The target is a DUF2442 domain-containing protein from Microvirgula. Its site combines an N-terminal loop, a neighbouring patch of strands and one residue from a helix.

Target sequence: MRIQFRLFQSQSTGTPPMTAKLTKVLPLTGKRLIVGFADGVSATVWLDRIDGPHDERFAALVDTALFRAARVDNDRVVWPNGASLAGELLYAQATRRPHTGS

The starting design is a helical minibinder of 92 residues: SLEEELEAVKRARFKSPIEVLETMIKYLRRYKTASKKQQEKIVDILEALGMSLDRMGFKDAGYVMHVISNAGDLEDVLNYLINLVKRLKAAQ

This is the structural model for those sequences.
């Protein structure tokens, strides 16, 4: 069940700056992350839809307990096994339209 | 009634963001077993609580509301809010 608000505005500036600092991460079911940035951007991103490295450390994130141990460290999402994602990559994903083609 | 509770929330002078977040947790627990009509009113109450949180200057009000709307699993939302309240209390 999805809860939808009618009056509360999501904080998104809409202007595409070069980047903003990653400040929050919440790992969710379905290999999703909710991320928050210093400029007030919040977004839901899917791990399998992020343009980034696919190595053995990322493959290990199928383990739910490992995936849910995600933390923010120095503008990165980090996992205990050494997997990490740059805040800049996540910000680009968060501000990109989820539409293939024009 | 939930309608009366909504009006009370709109009028309330909450003492802290912690009080607002704890009130959100209470209504989300009721949402789990509420009828569809009651769920719609609970969403209105949660929205009013979020607007109160924002008016109080709570920096992460937008992130909180994004989590409520987008986590898709009520237990994930509740765990997030419970842990947020714990962190805020520890920082007092």
């Amino acid at each position: 069940m999805r809860i939808q608000f009618r009056l509360f505005q999501s904080q998104s500036t809409g202007t595409p700056p070069m980047t903003a600092k990653l400040t929050k991460v919440l790992p969710l079911t379905g290999k999703r992350l909710i991320v928050g940035f210093a400029d007030g951007v919040s977004a839901t991103v899917w791990l399998d839809r992020i343009d980034g490295p696919h190595d053995e450390r990322f493959a290990a994130l199928v383990d739910t307990a490992l995936f849910r141990a995600a933390r923010v460290d120095n503008d990165r999402v980090v996992w205990p096994n050494g997997a990490s994602l740059a805040g800049e990559l996540l910000y680009a994903q968060a501000t990109r339209r989820p539409h293939t083609g024009s | 009634s939930l309608e009366e509770e909504l009006e009370a929330v709109k009028r309330a002078r909450f003492k802290s963001p912690i009080e607002v977040l704890e009130t959100m947790i209470k209504y989300l627990r009721r949402y789990k077993t509420a009828s569809k009509k009651q769920q719609e009113k609970i969403v209105d109450i949660l929205e009013a609580l979020g607007m109160s949180l924002d008016r109080m200057g709570f920096k992460d009000a937008g992130y909180v509301m994004h989590v409520i709307s987008n986590a898709g699993d009520l237990e994930d939302v509740l765990n997030y809010l419970i842990n947020l309240v714990k962190r805020l209390k520890a920082a007092q």

Structures and changes in binding alike come from computation, with nothing measured. Each substitution is made in the working design, the best binder so far.

## Design 1: S69Q

S69Q: a better binder, by prediction. On the binder's fourth helix, Ser69 hydrogen-bonds to the backbone of target Ile3. The longer glutamine bonds to the backbone of target Phe5 instead and rests against Gln4 and Phe5, so its reach probably helps. Binder Asp76 also gains a bond to the backbone of target Thr29. S69Q joins the working design.

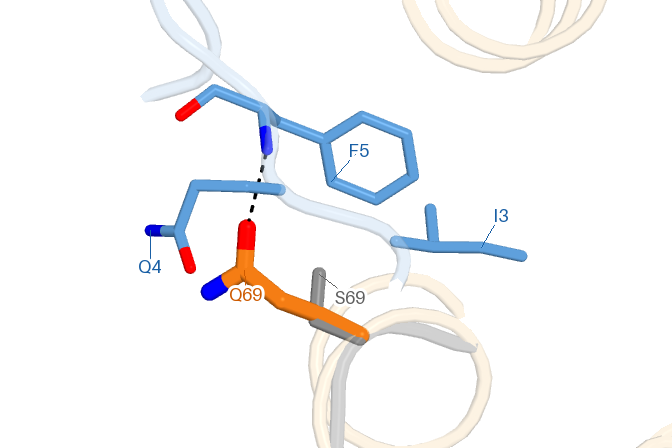
S69Q, with the old side chain gray, the new one orange, and target Ile3, Gln4 and Phe5 blue. Dashes in these pictures mark polar contacts in a single prediction; some don't hold up in repeat predictions, and the text doesn't count them.

## Design 2: A71E

The change is A71E, and the predicted hold on the target is far looser. Ala71, in a binder loop, sits against target Leu28 and bonds through its backbone to target Arg32. Glutamate loses both contacts and only grazes target Met1 and Arg2, suggesting that it cannot fit where alanine does.

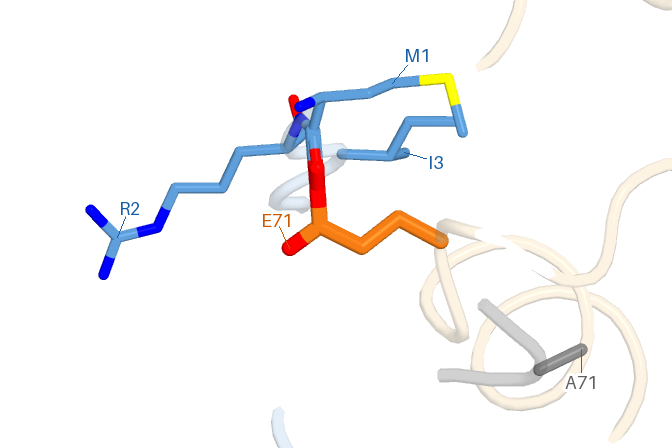
A71E near target Met1, Arg2 and Ile3, with the old binder overlaid on the new pose.

## Design 3: V43Q

As for V43Q, the binder ends up with worse predicted binding. Val43, on the third helix, touches target Ile3 and Phe5. Glutamine keeps Ile3 but trades Phe5 for a bond to the backbone of target Gln4. Binder Gln69 loses its Gln4 contact and Phe5 bond, and binder Glu47 its packing against target Arg6. The longer, polar side chain may unsettle the target loop.

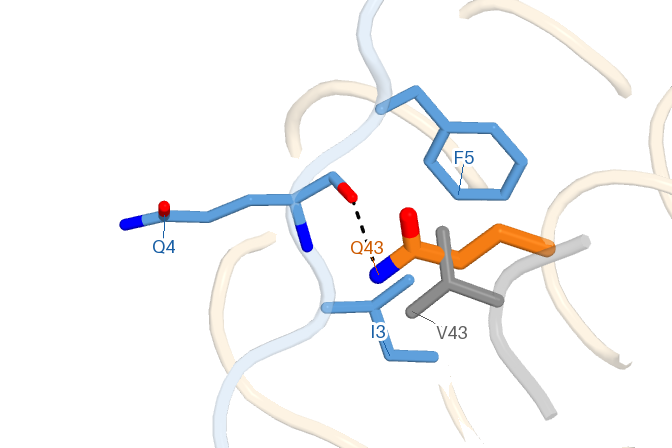
V43Q beside target Ile3, Gln4 and Phe5.

## Design 4: V67K

Should V67K be made, recognition of the target is expected to deteriorate sharply. Val67, on the fourth helix, lies against target Leu26 and Ile34. The lysine variant cannot be placed reliably, plausibly because a long, charged side chain is ill suited to this hydrophobic patch.

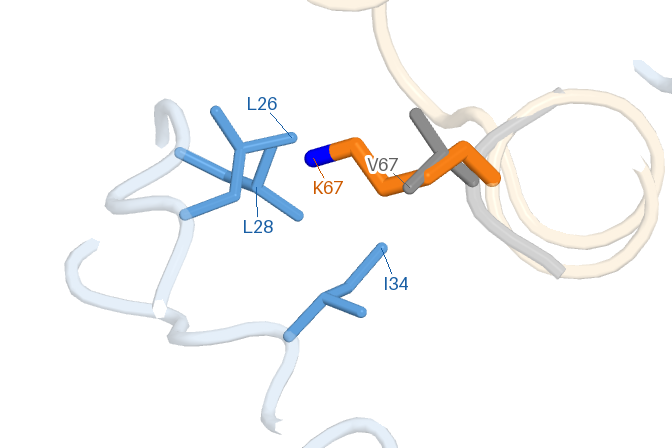
V67K overlaid on the earlier pose, with target Leu26, Leu28 and Ile34.

## Design 5: E47R

The E47R variant's predicted binding falls far below the working design's. From the third helix, Glu47 lies along target Phe5, Arg6 and Leu7 and hydrogen-bonds to the backbone of Arg6, Leu7 and Phe8. Arginine still touches Phe5 and Leu7 but makes none of those bonds. Unlike a carboxylate, it cannot accept hydrogen bonds from backbone amides.

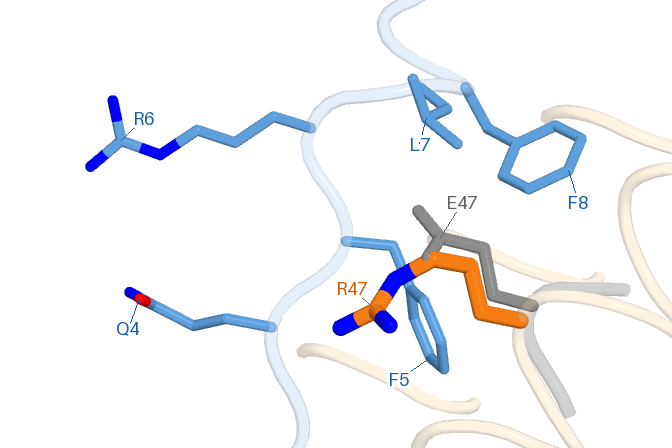
E47R along the target loop from Gln4 to Phe8.

## Design 6: M65I

Under M65I, modelled binding is far worse. Both side chains reach target Phe5 and Phe8 from the fourth helix, so the direct contacts do not explain the drop. Elsewhere, binder Gln69 swaps packing for a backbone bond at target Gln4, binder Glu47 stops packing against target Arg6, and binder Asp76 loses its bond to the backbone of target Thr29. Branched isoleucine may fit the rings less well than flexible methionine.

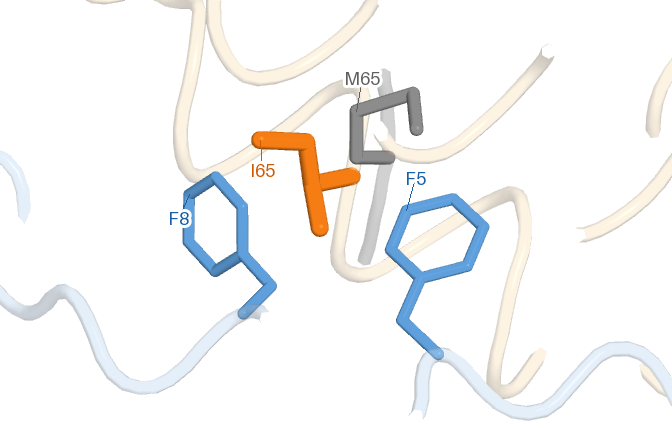
M65I with target Phe5 and Phe8.

## Design 7: E47I

E47I: a far worse binder, as computed. Isoleucine only brushes target Leu7, and its nonpolar side chain cannot replace glutamate's bonds to the loop backbone. Binder Gln69 also loses its packing against target Gln4.

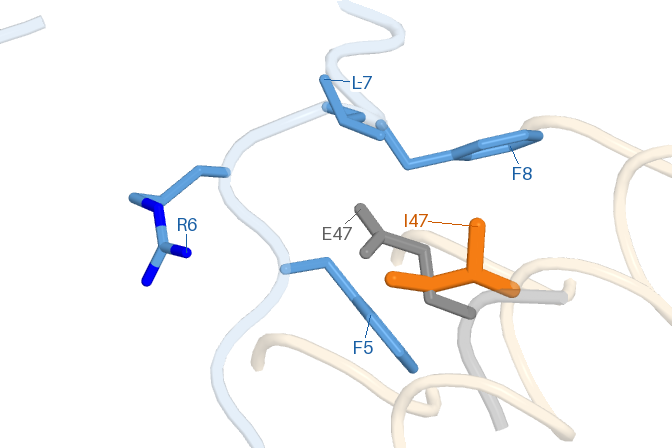
E47I beside target Phe5, Arg6, Leu7 and Phe8.

## Design 8: H66Y

The substitution is H66Y, and the predicted hold is tighter. On the fourth helix, tyrosine keeps histidine's contacts with target Ile34, Ser42 and Ala43 and its bonds to the backbone and side chain of target Thr44. The unchanged partners leave the gain unexplained, though the larger ring may cover the strands more fully. H66Y is carried forward alongside S69Q.

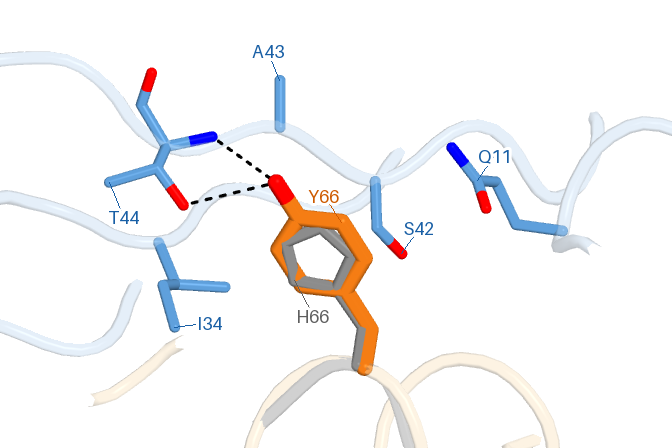
H66Y with target Gln11, Ile34, Ser42, Ala43 and Thr44.

## Design 9: V43A

As for V43A, the binder is predicted to bind about as well as before. Alanine barely reaches target Ile3, Gln4 and Phe5, and binder Gln69 loses its Phe5 bond. In possible compensation, binder Leu46 meets target Ile3, while binder Gln69 and Asn70 bond to target Arg2. The working design keeps Val43.

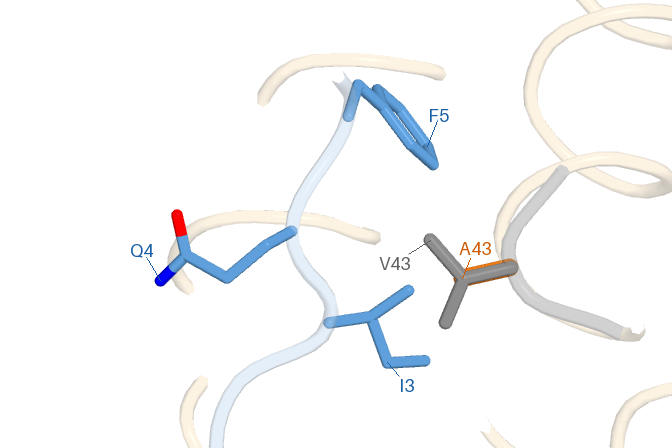
V43A near target Ile3, Gln4 and Phe5.

## Design 10: E47R with Tyr66

Should E47R be made with binder Tyr66 present, predicted recognition continues roughly unaltered. Arginine gives up glutamate's loop contacts and merely skims target Ile3. Binder Tyr31 also loses target Met1 and Ile3, and binder Val43 loses target Phe5. The contacts do not explain why this is tolerated here but not in design 5, so glutamate's bonds may matter only in some contexts. Glu47 stays.

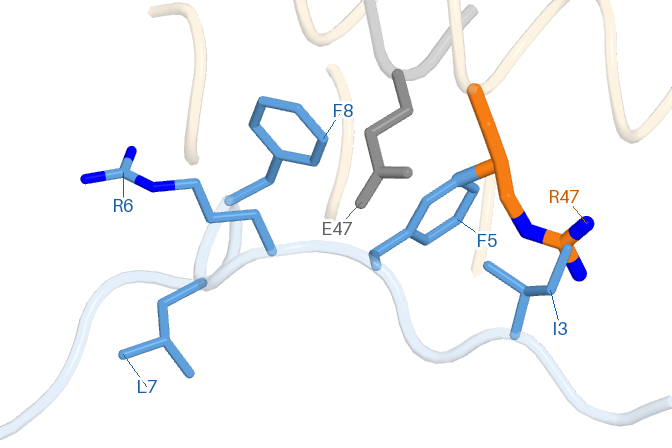
E47R with target Ile3 and Phe5 through Phe8.

## Design 11: Y63N

In predicted binding, the Y63N variant greatly underperforms the working design. Tyr63, on the fourth helix, spreads over target Lys24, Ile34, Val35 and Gly36 and bonds to the Ile34 backbone. Asparagine is probably too small to cover that surface, and no dependable pose emerges.

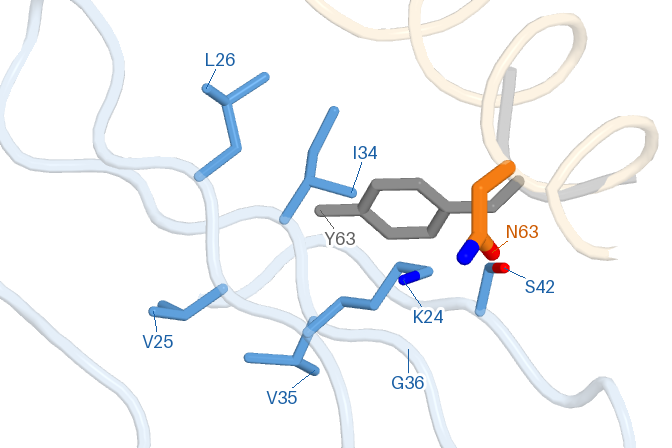
Y63N overlaid on the earlier pose, near target Lys24 to Leu26 and Ile34 to Gly36.

## Design 12: Y63T

Under Y63T, computed binding is far worse, and the binder's placement is again uncertain. Threonine has a hydroxyl but lacks tyrosine's reach and flat face. Both replacements suggest that the large ring matters against these target strands.

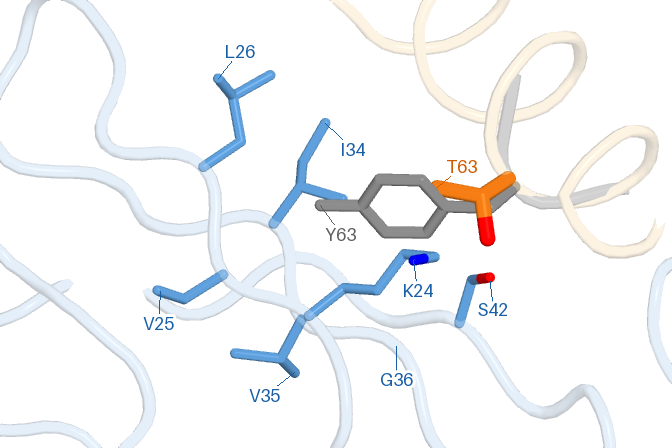
Y63T overlaid on the earlier pose, near target Lys24 to Leu26 and Ile34 to Gly36.

## Design 13: L74R

L74R: a much worse binder in the prediction. On the fifth helix, either side chain touches target Met1, which binder Leu28 now meets too. Binder Tyr31 loses target Ile3, and binder Glu47 its bond to the backbone of target Phe8. A charge beside the target's N-terminus may disturb how the loop lies.

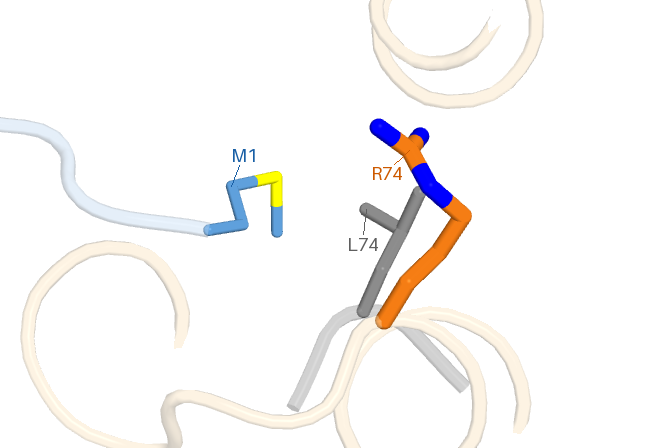
L74R beside target Met1.

## Design 14: A71V

With the change A71V, the modelled hold is far looser. Valine keeps alanine's contact with target Leu28 and backbone bond to target Arg32. However, binder Val67 loses target Ile34, and binder Asp76 loses target Leu28 and its bond to the Thr29 backbone. As with glutamate, the likely trouble is extra bulk in a tight spot.

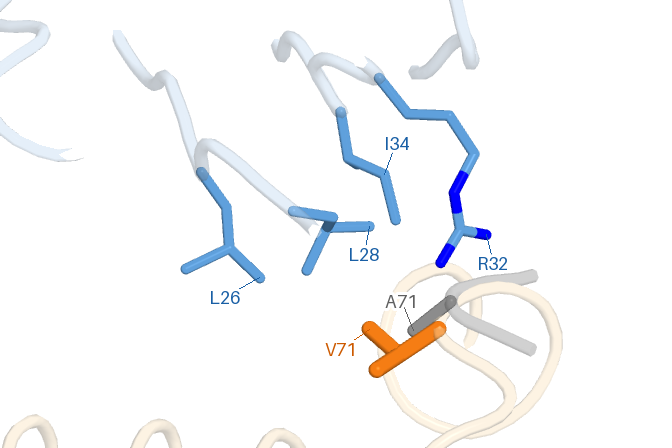
A71V among target Leu26, Leu28, Arg32 and Ile34.

## Design 15: Y31F

As for Y31F, predicted binding ends up about the same. On the second helix, phenylalanine rests against target Met1 and Ile3 just as tyrosine does, so the hydroxyl appears dispensable. The working design keeps Tyr31.

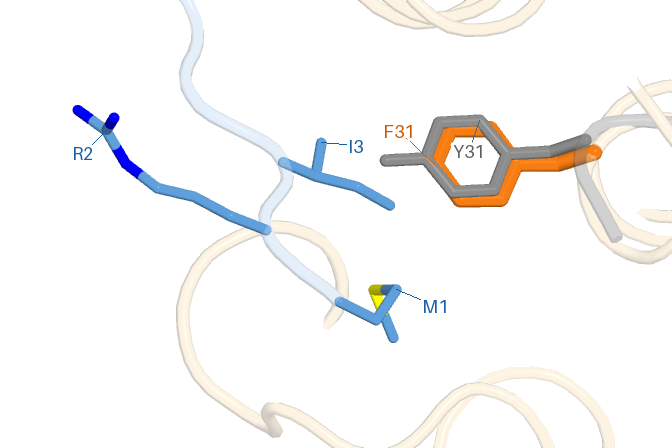
Y31F with target Met1, Arg2 and Ile3.

## Design 16: D76N

Should D76N be made, recognition is predicted to deteriorate. Asp76, on the fifth helix, touches target Leu28, bonds to the backbone and side chain of target Thr29, and forms a salt bridge with target Arg68. Asparagine, similar in size but neutral, keeps only Leu28, which points to the value of the carboxylate.

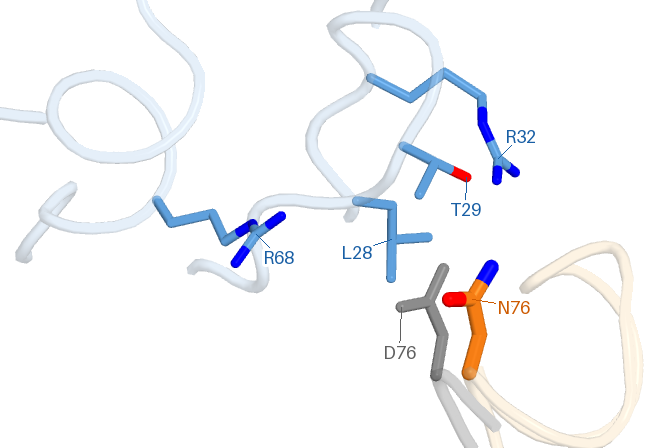
D76N near target Leu28, Thr29, Arg32 and Arg68.

## Design 17: D76L

The D76L variant's computed binding trails the working design's by a wide margin. Leucine touches target Leu26 and Leu28, but aspartate's polar bonds are gone and the binder shifts. Binder Glu47 loses its bonds to target Leu7 and Phe8, and binder Ile68 loses target Ile3. Hydrophobic contact seems a poor substitute for the polar anchor.

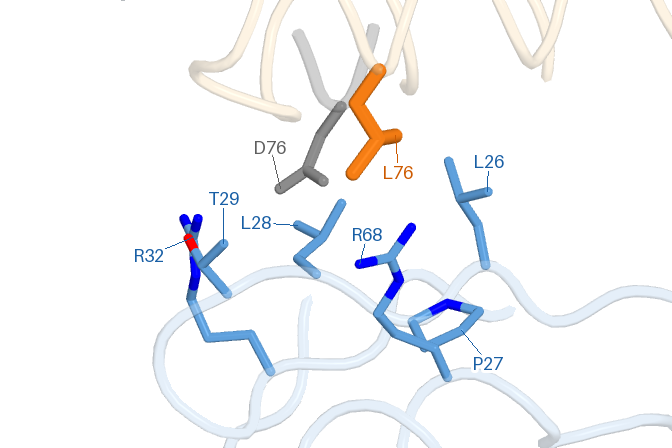
D76L with target Leu26 to Thr29, Arg32 and Arg68.

## Design 18: D76K

Under D76K, predicted binding is far worse, with no trustworthy pose. Lysine puts a positive charge where aspartate pairs with target Arg68, so repulsion probably adds to the loss of the anchor.

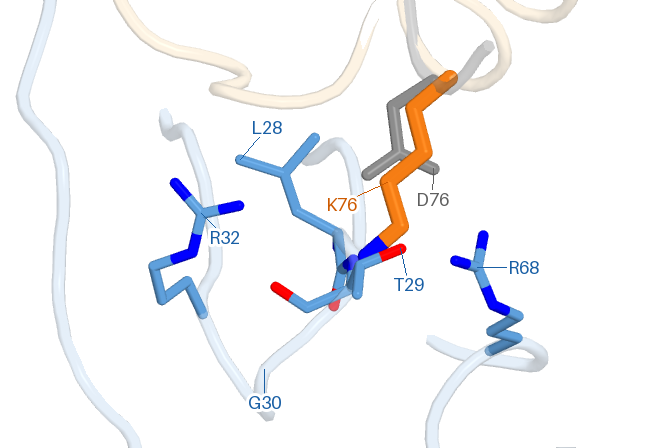
D76K overlaid on the earlier pose, with target Leu28 to Gly30, Arg32 and Arg68.

## Design 19: Y31I

Y31I: essentially no change in predicted binding. Isoleucine keeps target Met1 but loses Ile3, while binder Gln39 gains a Met1 contact and binder Leu74 loses one. An aromatic ring seems unnecessary here, but the substitution is not carried forward.

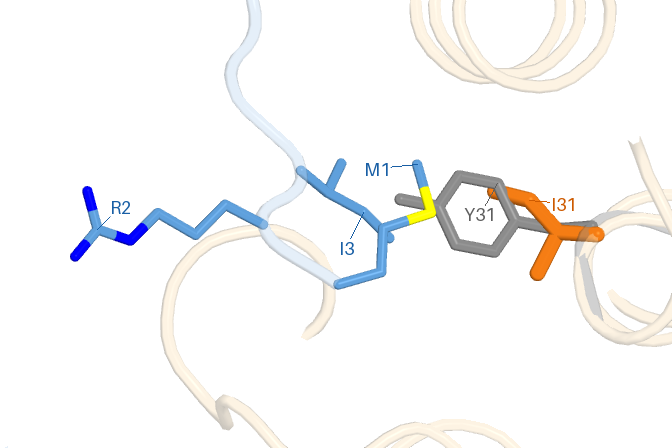
Y31I with target Met1, Arg2 and Ile3.

## What the target wants

The best overall is design 8, which carries S69Q and H66Y and is predicted to bind far better than the start.

Final sequence: SLEEELEAVKRARFKSPIEVLETMIKYLRRYKTASKKQQEKIVDILEALGMSLDRMGFKDAGYVMYVIQNAGDLEDVLNYLINLVKRLKAAQ

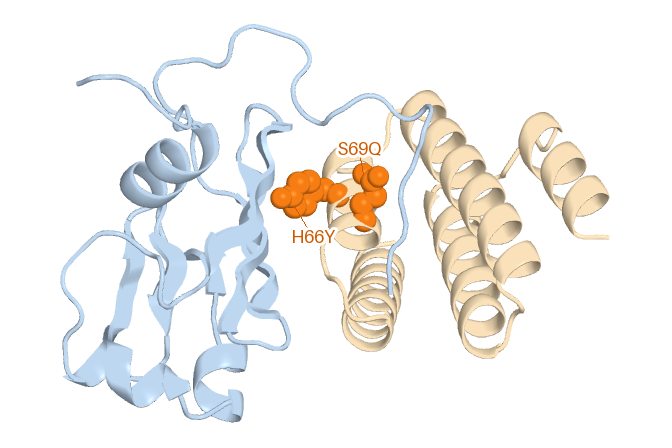
The final complex, with the target pale blue, the binder pale orange, and the side chains changed by S69Q and H66Y as orange spheres.

The predictions favor a binder whose fourth helix engages both the target's strands and its N-terminal loop. Against the strands, they favor large aromatic side chains at binder Tyr63 and Tyr66, hydrophobic Val67 and, in the following loop, tiny Ala71. Binder Asp76 supplies a carboxylate for target Thr29 and Arg68.

Along the target loop, they favor flexible binder Met65 against the phenylalanines, binder Gln69 reaching the backbone, and nonpolar binder Leu74 by the N-terminus. Glutamate is the safest choice at binder position 47, although arginine is tolerated alongside Tyr66. There is more freedom at binder position 31, which accepts phenylalanine or isoleucine, and at 43, which accepts alanine but fares worse with glutamine.

The predictions argue against shrinking binder Tyr63, enlarging Ala71, placing isoleucine at 47 or 65, adding positive charge at 67 or 74, and removing the negative charge at 76.